The starting design is an 86-residue helical minibinder with no reliably predicted position on its target, a cyclin N-terminal domain-containing protein from Ascaridoidea.

Target: MVRGSACVIVVYSIEKEMLQIARACDLDNLTLANAYVFYEKVVLKGMVKKTNRKLVAGASLLVATKVNDHGSMRLHSIIDKVEVAFRINRREMLQLEIPLCVALDFNLRATQAELLPHYQRIAFMEL

Starting design: MTYEEFIEKFDEIIKEFAKEAKKGGSSKEEKKEKIKTALLIVESNAEDEEEEEEEKYDKNDPDDKKNRKEREKFEEFIKMLRNFLK

Folding the sequences together gives this model.
Amino acid sequence: MVRGSACVIVVYSIEKEMLQIARACDLDNLTLANAYVFYEKVVLKGMVKKTNRKLVAGASLLVATKVNDHGSMRLHSIIDKVEVAFRINRREMLQLEIPLCVALDFNLRATQAELLPHYQRIAFMEL
Amino acid sequence: MTYEEFIEKFDEIIKEFAKEAKKGGSSKEEKKEKIKTALLIVESNAEDEEEEEEEKYDKNDPDDKKNRKEREKFEEFIKMLRNFLK
């Protein structure tokens, strides 16, 4: 088990912000859970740093939204909200989308076993 | 990560798909769905990046010129993948 108090706190902080963005865009909890799966896999691969964690989180939300076919209006809303909330450049986030997929070996359909812990956690984070 | 690195990685996935297609097993359908999902993401991203590029394109900036050429190579590769899947 990878355990570092600062690392866990930083992951939780970013994922809480991802939840707030998802709520603002009316994104469903399963799509958000899928984004958490992507984000945490990339964190475990050692590809997330202080300088890029918000870009990677935004890209994770975008890829998850596209995989679940939420339509172009939802995609533009998420891009707008991520750019504002994370204070990042949307072009940099778009440029990171493909590298994110490569890092995941294009395993973009998370299994039920992968999704369930995150889905349960999302239900509790609002409380 | 460059488009060239993406093409190399995706080519590995295509080679695995071709191997499973020769066997004719159920994993062939699983690999095909994986490739279709990847193309969906790649095409959507290419449309968004093209839109952003056209808003800021400077023909006198060599970096912008290089990025456009890389995108054109990438789109050609995507066309080839579509034909392979059909």

All structures and binding changes here come from computation, not from laboratory measurement. Each candidate makes one or more swaps in the reference, which is the best binder design so far, and is compared with it.

Candidate 1 is I41M, in the binder's second helix, where I41 has no dependable contacts to go by. How does it rate as a change to binding?

Prediction: Beneficial, most likely. The binder takes up a defined position, with M41 against target V63, K66, V67, C101 and L108. Methionine is longer and more flexible than isoleucine, which may let it settle into this largely hydrophobic patch. This candidate becomes the reference.

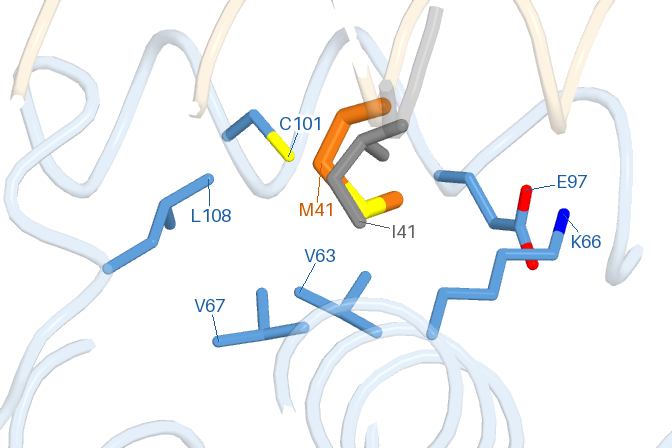
I41M beside target V63, K66, V67, C101 and L108, with the old side chain gray, the new one orange and target residues blue. Each close-up shows one of several predicted models, with close polar atoms joined by dashes; the description keeps to bonds found in a majority of the models.

Candidate 2 is K9F+E33P+E52K. In the first helix, K9 rests on target V102. In the second, E33 grazes target R109, while E52 lies against target L94 and forms a salt bridge with R90. What happens to binding?

Prediction: It likely goes down, and the reference stays. The binder can no longer be placed reliably. Lysine at 52 may repel target R90, and proline may disturb the helix, but no swap is isolated.

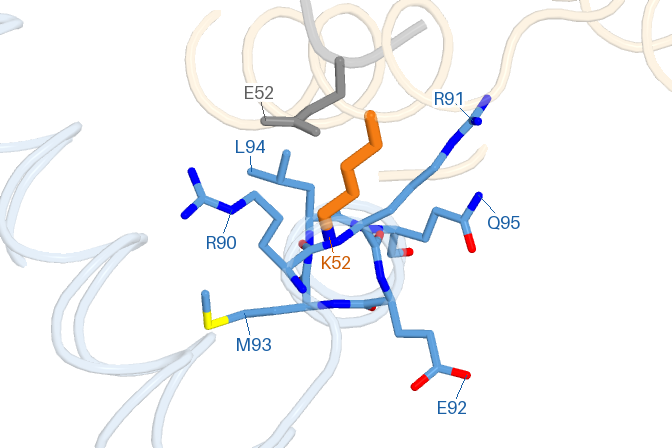
E52K, overlaid on the reference pose, near target R90, R91 and L94.

Candidate 3 is M1V+D48P+D64V. The binder's terminal M1 touches target I98, P99 and V102. D48, in the second helix, pairs with target K66 and touches L94, close to the like-charged E97. D64, in the third, pairs with target R91. Do these swaps damage binding?

Prediction: They do; binding is expected to suffer, so they are dropped. No clear arrangement emerges. Removing the acidic partners of target K66 and R91 could be responsible, as could a proline within a helix or the shorter residue at position 1.

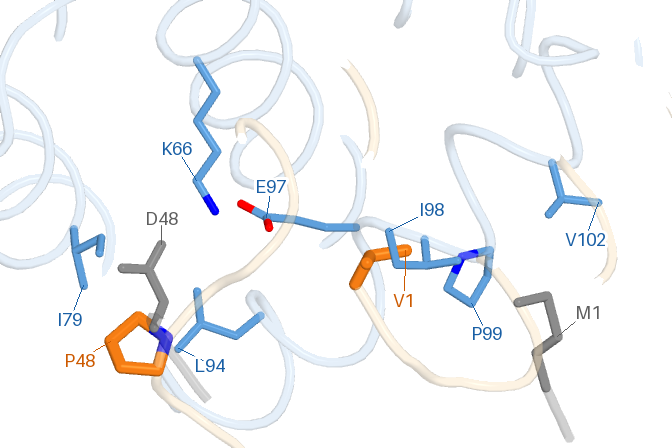
D48P and M1V, overlaid on the reference pose, with target K66, L94, I98, P99 and V102.

Candidate 4 is F10M, at a first-helix position with no lasting target contact. How does it rate?

Prediction: Harmful, most likely, and the reference is unchanged. The binder's placement becomes uncertain. Target contacts do not explain this, though packing within the binder might be involved.

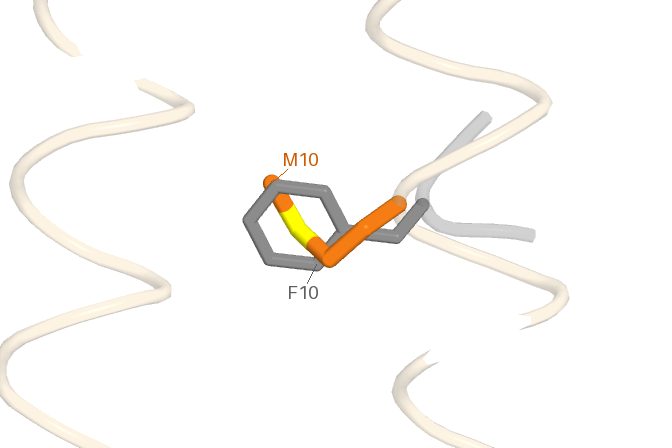
F10M, with no target residue near enough to draw.

Candidate 5 is K9H+N45M+E52Q. K9 touches target V102, and E52 meets target R90 and L94. N45, in the second helix, hydrogen-bonds to target E97 and the backbone of L94 while resting on I98. What becomes of binding?

Prediction: It likely falls sharply, so the reference stands. The binder has no settled position. Methionine cannot reproduce the hydrogen bonds of N45, and glutamine lacks the charge of E52, but the contribution of each swap is unknown.

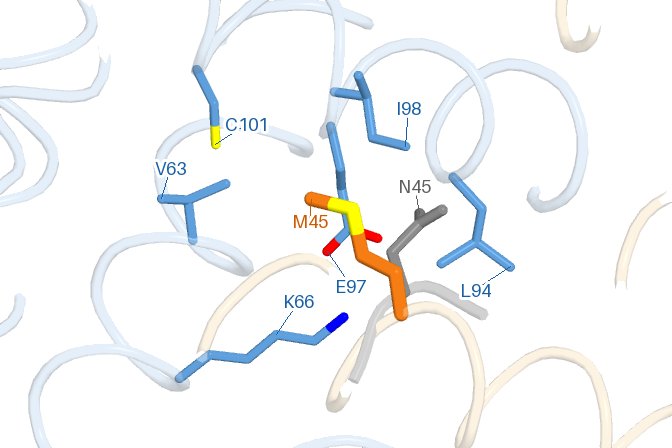
N45M among target K66, L94, E97 and I98.

Candidate 6 is Y3F+K9Y+F10M, all in the first helix. Of the old residues, only K9 keeps a steady target contact, with V102. Does this combination damage binding?

Prediction: It doesn't; modelled binding improves greatly, and all three swaps enter the reference. Y9 lies against target V102 and F106 and hydrogen-bonds to D105, while F3 and M10 make no steady contact. Binder M41 gains target F106 and binder V42 gains I98, although binder I13 and K34 leave F106, and K34 loses its hydrogen bond to target N107.

Tyrosine plausibly suits this edge of the site, offering a ring to the hydrophobic residues and a hydroxyl to the acid. Still, it cannot take sole credit. F10M, unfavorable alone, is at least tolerated in this company.

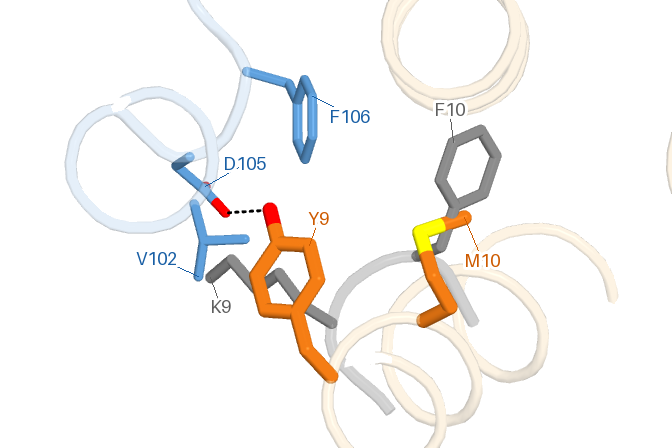
K9Y and F10M, with target V102, D105 and F106.

Candidate 7 is F6Y, which adds a hydroxyl to a first-helix ring nestled against target I98 and F106. How does it rate for binding?

Prediction: Very harmful, most likely, and the reference keeps F6. No dependable pose remains. A buried hydroxyl needs a hydrogen-bond partner, and these nonpolar neighbors probably offer none.

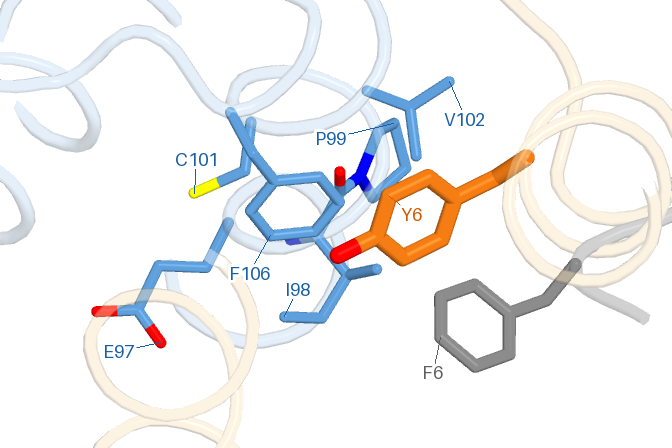
F6Y, overlaid on the reference pose, near target I98, V102 and F106.

Candidate 8 is F6Y+S44M+E52L. F6 touches target I98 and F106. In the second helix, S44 touches and hydrogen-bonds to target K66, and E52 leans on target R90. What happens to binding?

Prediction: It likely drops steeply, and none of the swaps is kept. Y6 now meets target M47 and P99, while binder M10, I13 and F17 meet target I98, V102 and F106, respectively. Binder Y9 loses target D105 and F106. Together these changes suggest a displaced first helix. M44 touches target K66 without the hydrogen bond, and L52 spreads over target R90, R91 and L94. New hydrophobic contacts apparently fail to make up for what is lost.

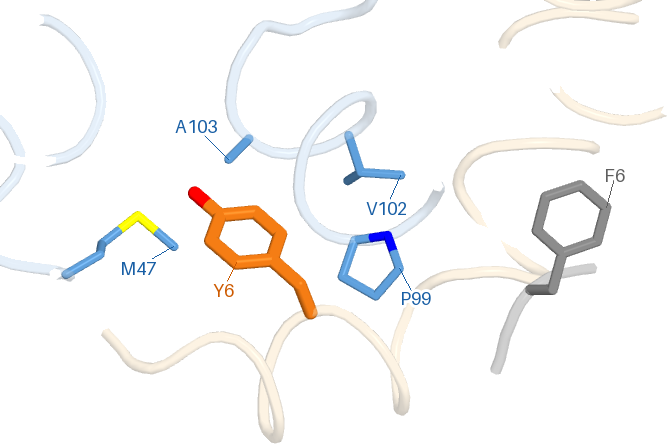
F6Y, with the old binder overlaid on the new pose, near target M47, P99 and V102.

Candidate 9 is N45M alone, replacing the amide that touches target I98 and hydrogen-bonds to E97 and the L94 backbone. Is binding damaged?

Prediction: It is; computed binding suffers badly, and N45 stays. M45 touches target E97 and I98, but the hydrogen bonds are gone. Binder D48 and E49 also lose target L94, although E49 gains a salt bridge to target R91. This position seems to need polar bonding that a nonpolar side chain cannot supply.

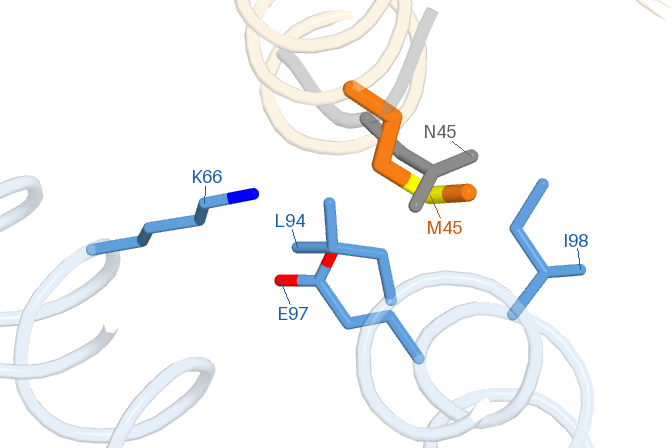
N45M with target K66, L94, E97 and I98.

Candidate 10 is E53P, at a second-helix residue that only brushes target R91. How does it rate?

Prediction: Strongly harmful, most likely, so the reference holds. P53 has no steady target contact, and binder K56 moves away from the like-charged target R90, neither of which explains the loss. Proline lacks the backbone hydrogen used in helical bonding, so it may distort the helix carrying much of the interface.

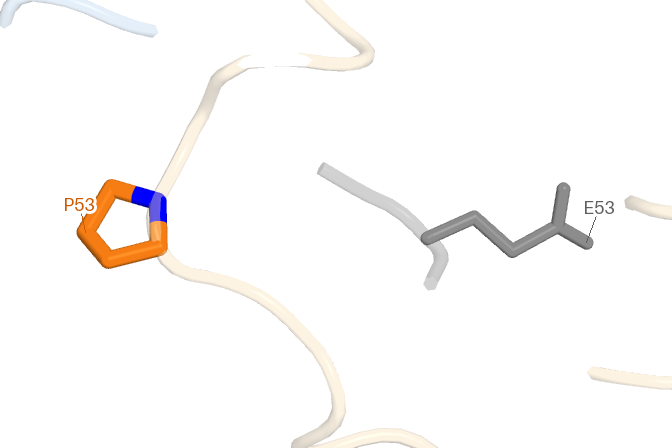
E53P, with the old binder overlaid on the new pose and no target residue within drawing range.

Candidate 11 is V42I, which slightly enlarges a second-helix side chain resting on target I98. What happens to binding?

Prediction: It likely goes up, and V42I joins the reference. I42 itself only skims target I98, but binder F6 gains target V102 and binder E52 gains target R91. The benefit may be indirect, through a small adjustment in how the helices sit.

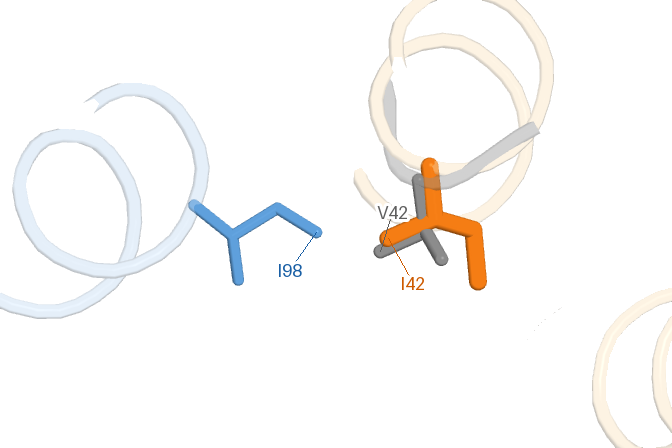
V42I next to target I98.

Candidate 12 is E33K+M41F+E49D, all in the second helix. E33 has no steady partner, M41 sits among target V63, K66, C101, F106 and L108, and E49 forms a salt bridge with target R91. Does this set damage binding?

Prediction: It does; binding is expected to suffer severely, and the set is discarded. The binder loses its defined position. A rigid ring may not fit where methionine bends, and aspartate may fall short of target R91, though these effects cannot be separated from that of E33K.

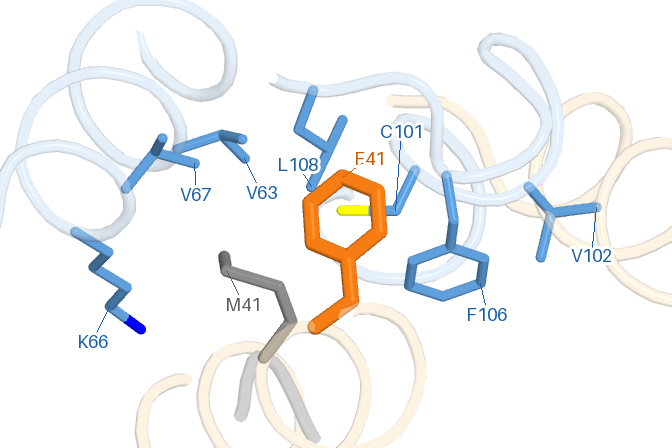
M41F, overlaid on the reference pose, among target V63, K66, C101, F106 and L108.

Candidate 13 is D48R. The aspartate forms a salt bridge with target K66 and touches L94, but also lies near the acidic E97. How does reversing its charge rate?

Prediction: Very harmful, most likely, and D48 remains. No trustworthy placement is found. Arginine could in principle pair with target E97, but losing the bridge and putting a bulky positive group beside K66 probably matter more.

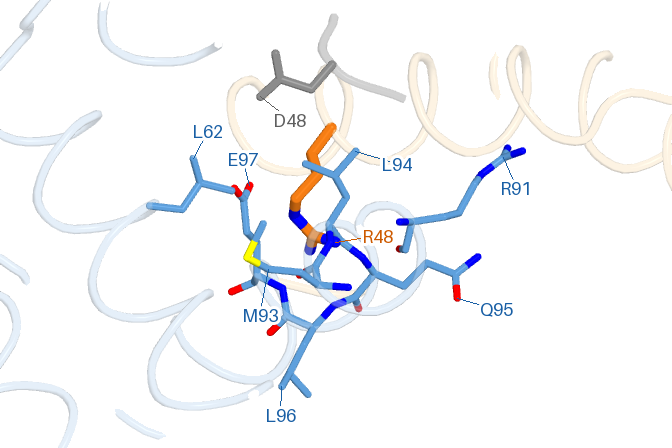
D48R, overlaid on the reference pose, near target R91, L94 and E97.

Candidate 14 is F6Y in the reference containing I42, where F6 touches target I98, V102 and F106. What happens to binding in this setting?

Prediction: It likely plunges, and the swap is left out. The pose becomes uncertain. Every candidate with Y6 has lost or shifted its pose, consistent with a hydroxyl being unwelcome on this hydrophobic surface.

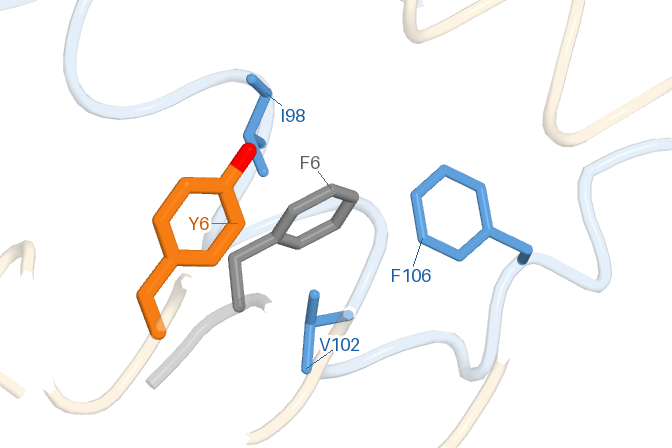
F6Y, overlaid on the reference pose, with target I98, V102 and F106.

Candidate 15 is T2S+I13V+L40F, in the opening loop, first helix and second helix, respectively. None of the old residues touches the target consistently. Do the swaps damage binding?

Prediction: They don't; predicted binding improves, and this candidate becomes the reference. F40 reaches target K66, while S2 and V13 make no steady contact. Binder T37 gains target F106, and binder K34 loses a hydrogen bond to the backbone of target D105. The new ring may help by covering the lysine's hydrocarbon stem, but L40F is not tested alone.

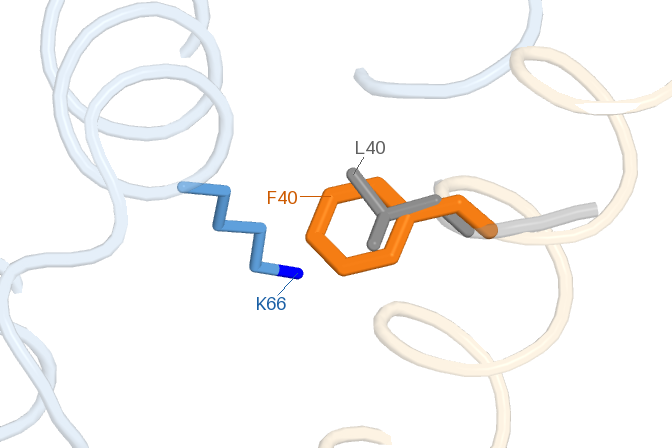
L40F beside target K66.

Candidate 16 is A38V, in the second helix, where the alanine's methyl group meets target F106. How does it rate?

Prediction: Highly harmful, most likely, so A38 is retained. The binder no longer docks in a dependable way. Branched valine probably crowds a close fit against target F106, and it also favors helices less than alanine does.

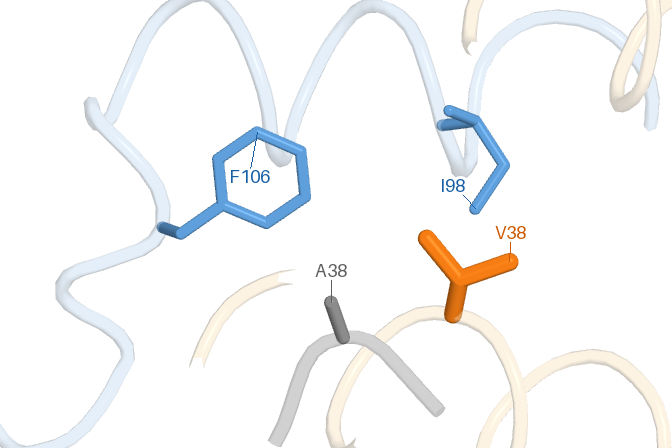
A38V with target I98 and F106.

The best design overall is candidate 15, which carries T2S+Y3F+K9Y+F10M+I13V+L40F+I41M+V42I. It has a confidently modelled interface and is predicted to bind far better than the start.

Final design: MSFEEFIEYMDEVIKEFAKEAKKGGSSKEEKKEKIKTALFMIESNAEDEEEEEEEKYDKNDPDDKKNRKEREKFEEFIKMLRNFLK

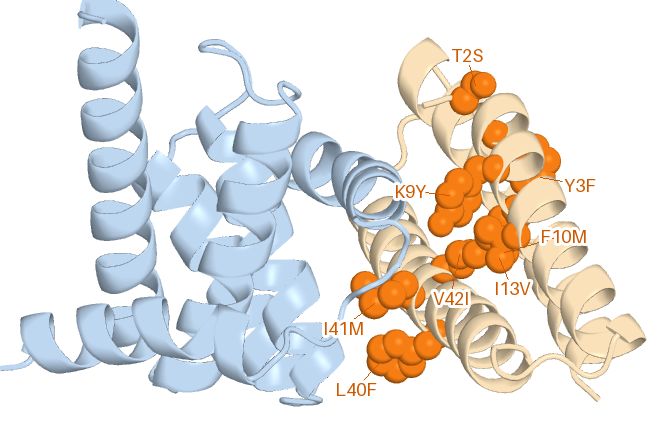
The final complex, with the target pale blue, the binder pale orange and side chains that differ from the start as orange spheres.

Against this target, the predictions favor a closely fitted hydrophobic center. Flexible M41 lies among target V63, K66, C101, F106 and L108, nonpolar F6 covers target I98, V102 and F106, and small A38 leaves room for F106. Isoleucine is preferred to valine at binder position 42. At the edges, aromatic Y9 reaches target D105 and F40 covers target K66, though both arrive alongside other swaps.

Around that center, the predictions favor matched polar groups: N45 for target E97 and the L94 backbone, S44 and acidic D48 for target K66, and acidic E49, E52 and D64 facing target R90 and R91. Of these, only N45 and D48 are tested singly. The predictions disfavor a hydroxyl on the ring at binder position 6, added bulk at 38, a nonpolar residue at 45, a positive charge at 48 and proline in the second helix, with weaker evidence against a rigid ring at 41.